The surface this binder covers, on a bacterial PARP-type domain-containing protein, consists of an exposed strand edge, a largely hydrophobic patch beside it and a nearby helix bearing tyrosines. The 88-residue minibinder pairs its fifth strand with that edge and lays its first helix alongside. All structures and outcomes here are computed predictions, not measurements, and real binding may differ.

Target sequence: MLRHRRLEHRFVTHVPDRLEPGVLYISVEYCTVSHLCCCGCGEEIVTPLSPTDWKLTYNGESVTLSPSIGNWSLNCRSHYFIERSRIAEALPWSDEEIAEGQRRNREAKRRYYGTSENSDGDSGKPKSLARSNDSNVGIWTRMMRLLRRP

Starting binder sequence: MEKEVFAAIYQRNENGKEVLIQLVAQREPGEPYTFPVTLSAKWSDEEEYEELAREIFDNFFDAKRKAVSLLREYSALGYVIFRLLFRV

Predicted starting complex, target first:
Amino acid sequence: MLRHRRLEHRFVTHVPDRLEPGVLYISVEYCTVSHLCCCGCGEEIVTPLSPTDWKLTYNGESVTLSPSIGNWSLNCRSHYFIERSRIAEALPWSDEEIAEGQRRNREAKRRYYGTSENSDGDSGKPKSLARSNDSNVGIWTRMMRLLRRP
Amino acid sequence: MEKEVFAAIYQRNENGKEVLIQLVAQREPGEPYTFPVTLSAKWSDEEEYEELAREIFDNFFDAKRKAVSLLREYSALGYVIFRLLFRV
Repeated sequence: MLRHRRLEHRFVTHVPDRLEPGVLYISVEYCTVSHLCCCGCGEEIVTPLSPTDWKLTYNGESVTLSPSIGNWSLNCRSHYFIERSRIAEALPWSDEEIAEGQRRNREAKRRYYGTSENSDGDSGKPKSLARSNDSNVGIWTRMMRLLRRP
Repeated sequence: MEKEVFAAIYQRNENGKEVLIQLVAQREPGEPYTFPVTLSAKWSDEEEYEELAREIFDNFFDAKRKAVSLLREYSALGYVIFRLLFRV
């Protein structure tokens, strides 16, 4: 059940410690996007921008994040798309589908980052990390050889 | 030549000057990928961007760092993003 049907985008250098409901905070410099969960639970959702996580597009008026955002670790278990700044509820995933997506994402990150720990964006507050649909794994697999080097 | 765009950051200032920062992965057949980062500019009433600078990297992380550095420099000069593709 979604409380918000739109998010107002706001480009920032640093995501603030306290987020406003209904705002999508975009830090291109730190490759991350944050908002309060669209269900209204008040949890901060972080969607990293990377070849293995989310792609952001902005047309001068509205923003799209691809793929969907699954908040499976939250009690609300909300799942939605952000398309042209509008929020659309997406189908729930089974626990098996969630686990498979997590496994594929960990494998892709391992290949992309090797074994280095690049946990950026630690602001000293706990943050809920959303889950992405990794249907773009084919493109990423082709690029993996390019990303092995430091 | 194969090419894939990983970042296209369009910024403009209050005077109508636009800059475009691009990060591309490219290769010739049989060769390793390289990652050009380009900076181009135009006035808003012109049709075509003019390339001002290019640096070619042999790895994705250095190219990403350069593209973000350019974004930071132009943001500090008052440029604001008006179009974006970003999967870096």

Every mutation is in the binder, and target residues are identified as such. Each mutant is made from and compared with the incumbent, the best design so far.

What happens when E2->H in the first strand is combined with F86->W in the fifth?

The mutant ranks worse than the starting design. F86 lies against target V28, C31 and L49 and shares a backbone hydrogen bond with target L56, while E2 has no consistent partner. The mutant cannot be placed reliably on the target, and the pair does not reveal which mutation is responsible.

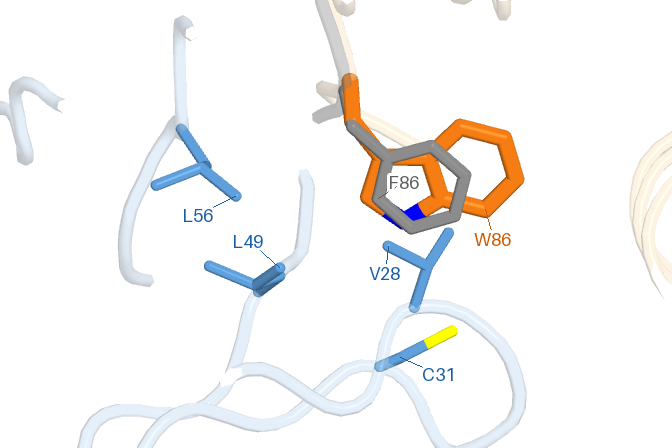
F86->W is shown near target V28, C31, L49 and L56, with the old side chain gray, the new one orange and target residues blue. Dashes in these pictures mark polar contacts in a single prediction; the text follows the consensus of the predictions, so the two can differ.

How does F86->L fare?

It ranks about the same, so the incumbent stays. Leucine keeps the contacts with target V28 and L49 and the backbone bond, but not the contact with target C31. As the binder shifts, I81 leaves target F11 and L84 leaves target L56. An aromatic ring appears to be dispensable at position 86.

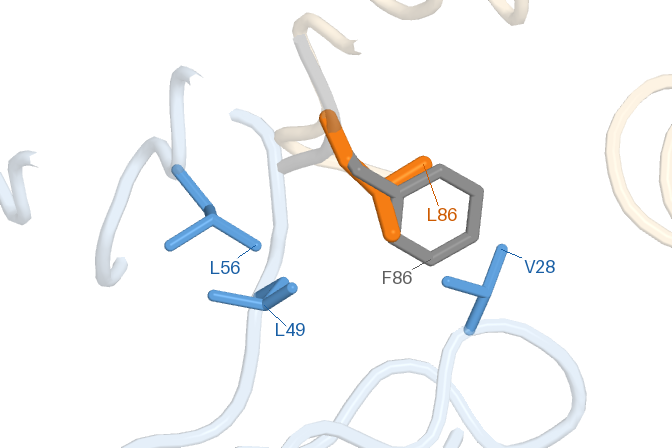
F86->L is shown with target V28, L49 and L56.

And F86->I?

This mutation is expected to reduce affinity. Phenylalanine's packing against target V28, C31 and L49 gives way to an uncertain binding arrangement. Isoleucine matches leucine in size but branches closer to the backbone, which suggests that shape matters here as well as hydrophobicity.

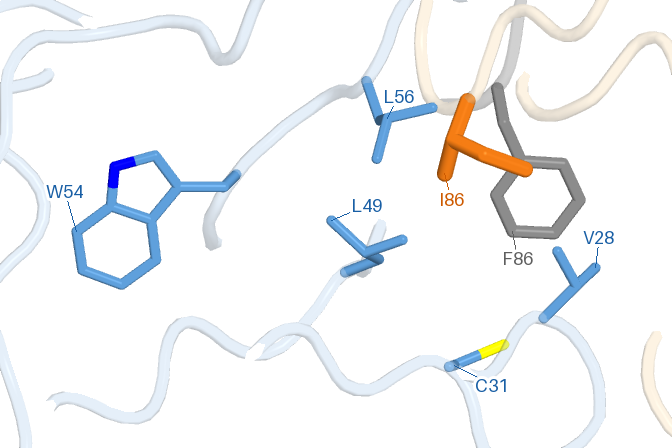
F86->I appears among target V28, C31, L49, W54 and L56.

What comes of pairing F60->L in the first helix with L84->K in the fifth strand?

The result is expected to be a much weaker binder. In the incumbent, F60 rests on target P51 and Y112, and L84 on target L56 and Y58. The mutant has no dependable placement. Shrinking one hydrophobic side chain and putting a charge in place of another could both hurt, but their effects cannot be separated.

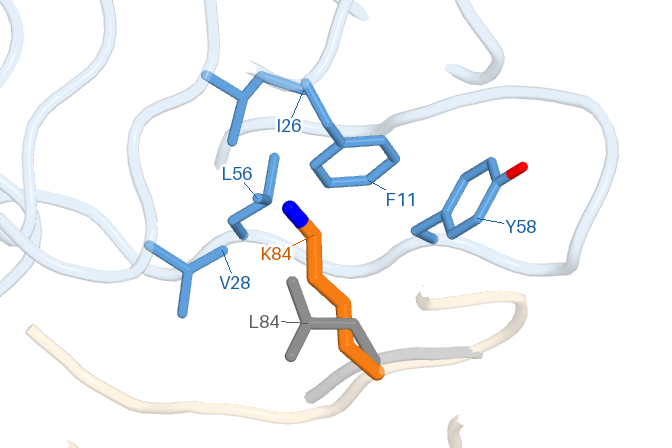
L84->K is shown beside target F11, V28, L56 and Y58.

What does F86->W do by itself?

It ranks worse, and the way it would dock is unclear. Tryptophan's double ring may be too bulky for the space phenylalanine occupies between target V28, C31 and L49. This mutation is thus enough to lower the ranking without E2->H.

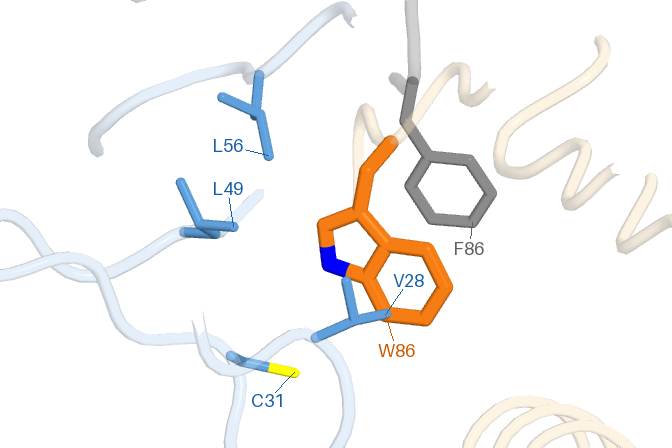
F86->W is drawn with target V28, C31, L49 and L56.

How about L71->F in the first helix together with F86->N?

The pair is expected to reduce affinity sharply. L71 and F86 both meet target V28 in the incumbent, whereas the mutant yields no trustworthy complex. Polar asparagine is plausibly a poor match for this hydrophobic patch, although this mutant isolates neither change.

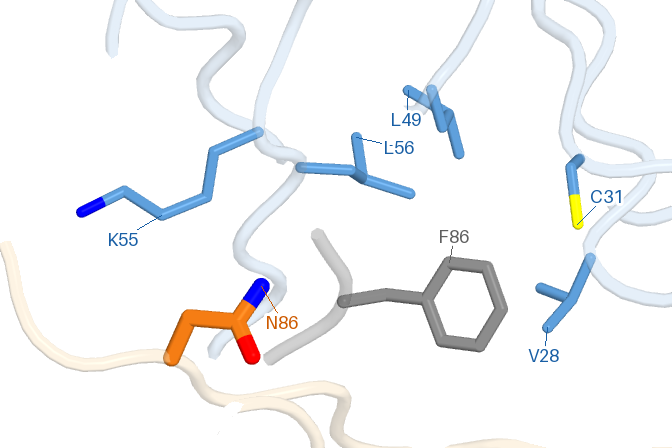
F86->N appears with target V28, C31, L49, K55 and L56.

What is the effect of L85->F, in the fifth strand?

A weaker binder is expected. Leucine and phenylalanine both lean on target T57, but the binder shifts and F60 gains a contact with target Y113. These contacts do not explain the decline, and an added contact evidently need not mean a better design.

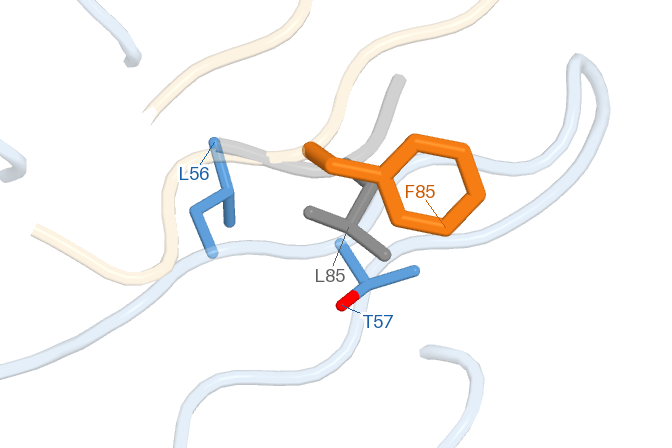
L85->F is shown next to target L56 and T57.

Where does E4->V, in the first strand, leave the design?

It ranks worse. Neither glutamate nor valine holds a consistent contact with the target in this comparison, though the binder moves. Losing the charge might affect the binder's own fold or orientation, but the contacts offer no direct explanation.

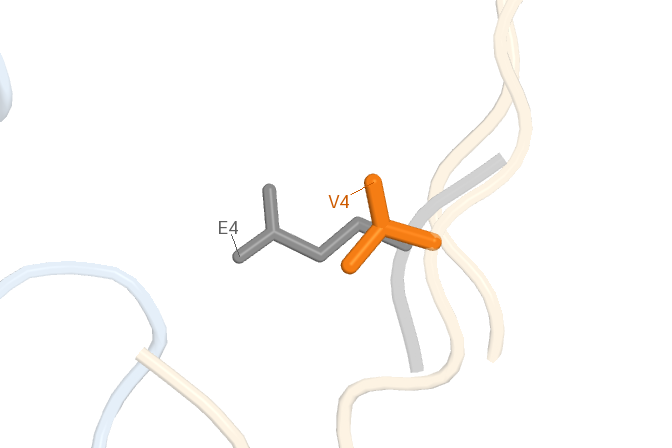
E4->V is shown with no target residue near enough to draw.

What follows from I81->V, in the fifth strand?

The mutant ranks far worse. I81 nestles against target F11, V28 and Y58, and with valine the binder has no reliable position. Valine is only one carbon smaller, so reach into this hydrophobic cluster seems important.

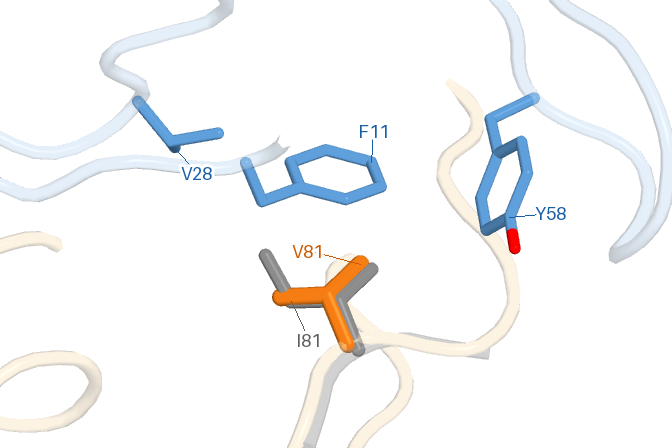
I81->V is drawn beside target F11, V28 and Y58.

How does L84->P compare?

A large reduction in affinity is expected. L84 packs against target L56 and Y58 and forms a backbone hydrogen bond with the latter. Proline lacks the amide hydrogen used in strand pairing and constrains the backbone, a likely reason why no convincing complex emerges.

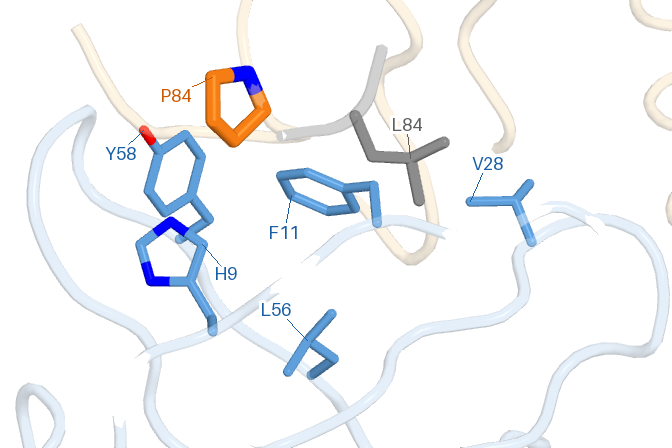
L84->P appears near target H9, F11, V28, L56 and Y58.

What about V88->M, at the binder's C-terminus?

This mutant ranks better and becomes the incumbent. Valine only grazes target L49, S50 and P51. Methionine brushes the same loop and also target C31, with a shift in the binder's position. Its longer, flexible side chain may suit this rim of the site, though such light contacts are thin evidence.

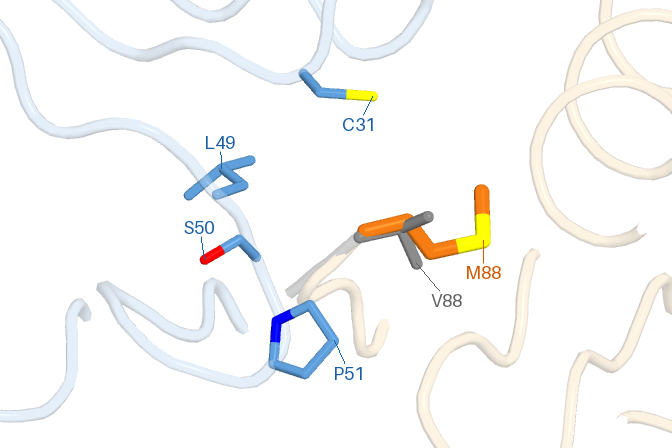
V88->M is shown with target C31, L49, S50 and P51.

With M88 in place, what does V68->I in the first helix do?

It is expected to enhance affinity greatly, and it is carried forward. Both side chains press against target E29, and the binder shifts again. The extra carbon may fit more snugly against the nonpolar stem of that glutamate, but the unchanged partner leaves the size of the gain unexplained.

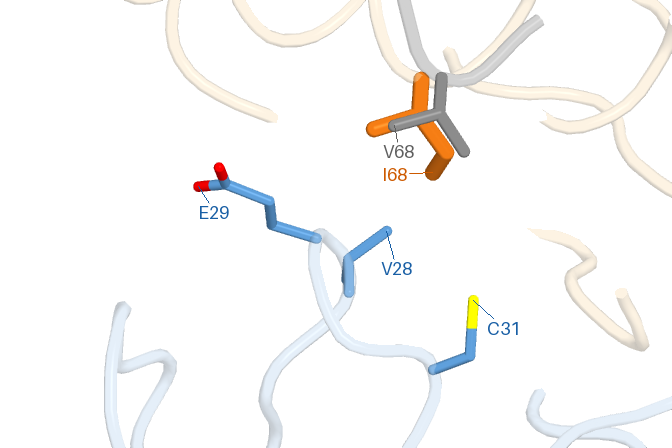
V68->I is drawn near target V28, E29 and C31.

How does the design respond to M88->F?

It ranks far worse, so methionine stays. Phenylalanine skims the same target residues, C31, L49, S50 and P51. However, the binder moves, I81 loses target V28, and R87 comes close to target K55, another positive charge. The rigid ring may be harder to accommodate than methionine, with consequences along the strand.

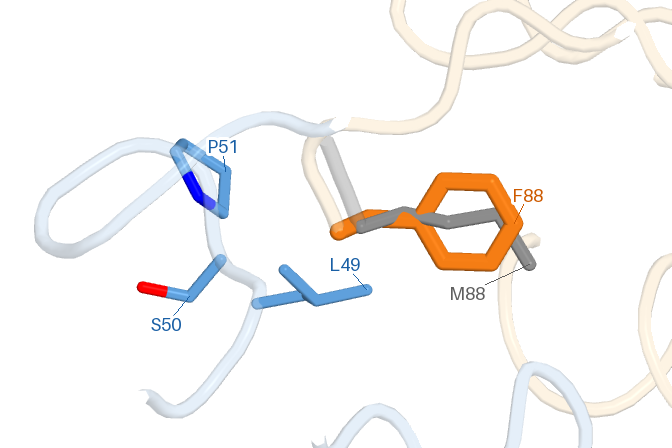
M88->F appears beside target L49, S50 and P51.

What does I81->M bring?

The mutant is expected to be a weaker binder. In the incumbent, I81 contacts target V28 and Y58, while methionine keeps the former and trades the latter for target F11. Taken with the valine result, this suggests that the site prefers isoleucine's particular combination of length and branching.

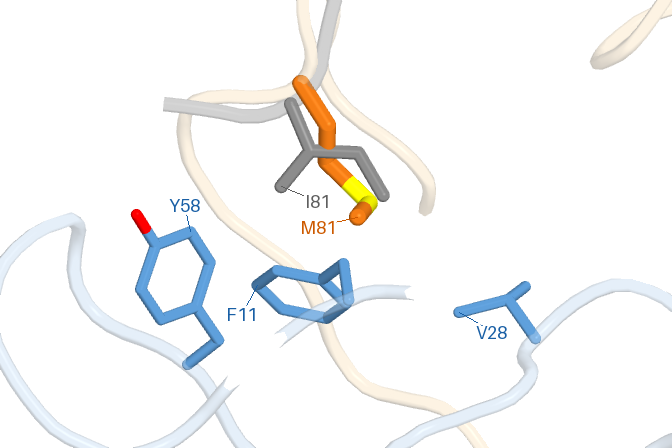
I81->M is shown among target F11, V28 and Y58.

And F61->M, in the first helix?

Expected affinity is essentially unchanged, and the mutation is not kept. F61 has no steady partner in the incumbent, whereas methionine reaches target Y113. That contact may be too peripheral to count for much.

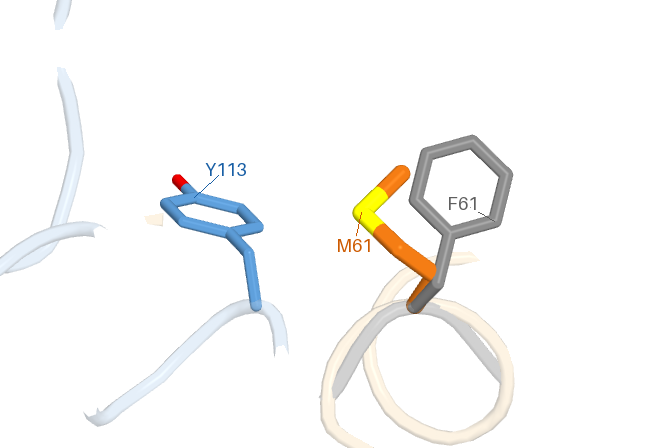
F61->M is drawn with target Y113.

What happens with F82->Y, in the fifth strand?

The mutant ranks about level with the incumbent, which stays. F82 makes only glancing contact with target Y58, N59 and G60, and Y82 forms a backbone hydrogen bond with target G60. The starting design makes that bond with phenylalanine, so it does not require the added hydroxyl.

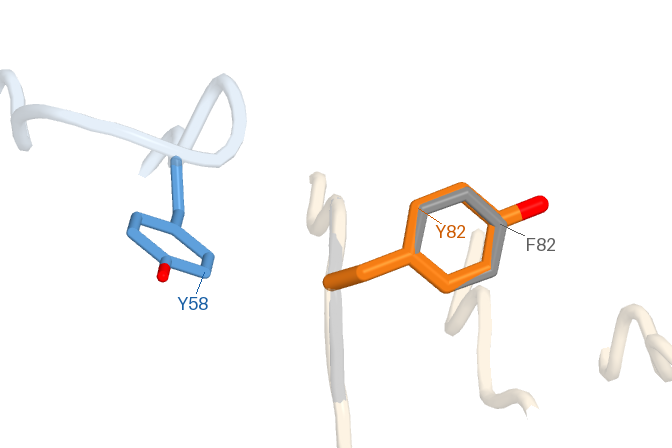
F82->Y appears next to target Y58.

How do L71->F and F86->L fare together?

They are expected to enhance affinity, and both are kept. F71 retains the contact with target V28 and extends to target E29. L86 preserves the packing against target V28, C31 and L49 and the backbone bond to target L56. Elsewhere, K64 and M88 settle against target C31 and L84 gains target F11, while I81 loses target V28.

A larger side chain on the helix and a smaller one on the strand may complement each other around target V28. F86->L alone is neutral in the starting design, but neither mutation is tested alone in this background, so the credit belongs to the pair.

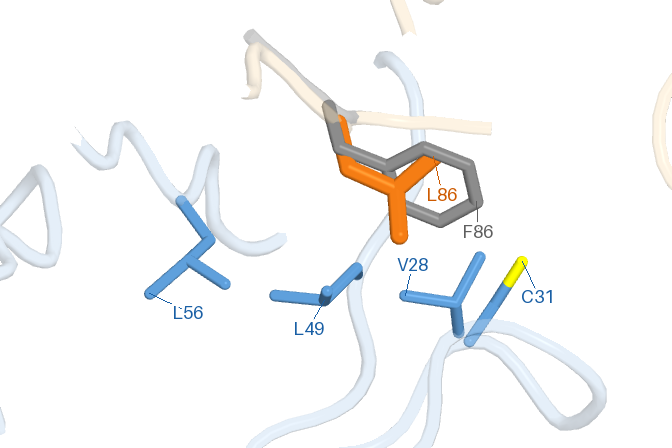
F86->L is shown with target V28, C31, L49 and L56.

This mutant is the best design overall. It carries V68->I, L71->F, F86->L and V88->M, ranks far better than the start and has a confidently predicted interface.

Final binder sequence: MEKEVFAAIYQRNENGKEVLIQLVAQREPGEPYTFPVTLSAKWSDEEEYEELAREIFDNFFDAKRKAISLFREYSALGYVIFRLLLRM

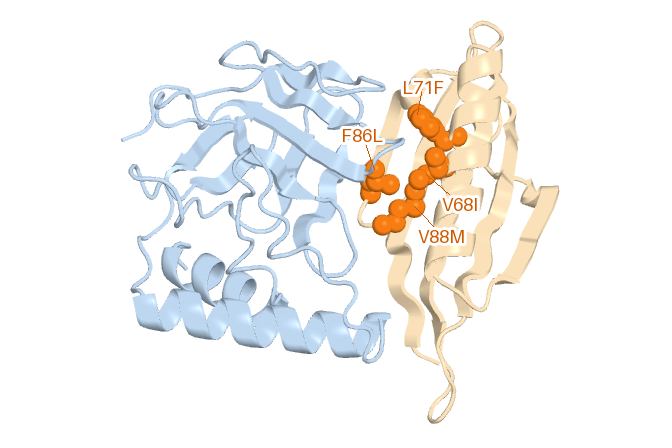
The whole final complex is shown with the target pale blue, the binder pale orange and the side chains that differ from the start as orange spheres.

What, then, does this target want from a binder?

The predictions favor a paired strand, with backbone hydrogen bonds from binder positions 82, 84 and 86 to target G60, Y58 and L56, backed by closely fitted hydrophobic side chains. Isoleucine at 81 and leucine at 84 cover target F11 and Y58. Leucine or phenylalanine at 86 suits target V28, C31 and L49, leucine is preferred to phenylalanine at 85, and flexible methionine does best at 88.

On the helix, they favor isoleucine at 68 against target E29, and phenylalanine at 71 when it accompanies leucine at 86. In the final model, binder F6, Y33, F60 and F61 supply aromatic packing around target P51, Y112 and Y113, and binder E4 forms a hydrogen bond with target Y112.

The predictions argue against tryptophan or isoleucine at 86, valine or methionine at 81, phenylalanine at 85 or 88, valine at 4 and proline at 84. Charged or polar side chains at 84 and 86 also look best avoided, although that evidence comes only from double mutants.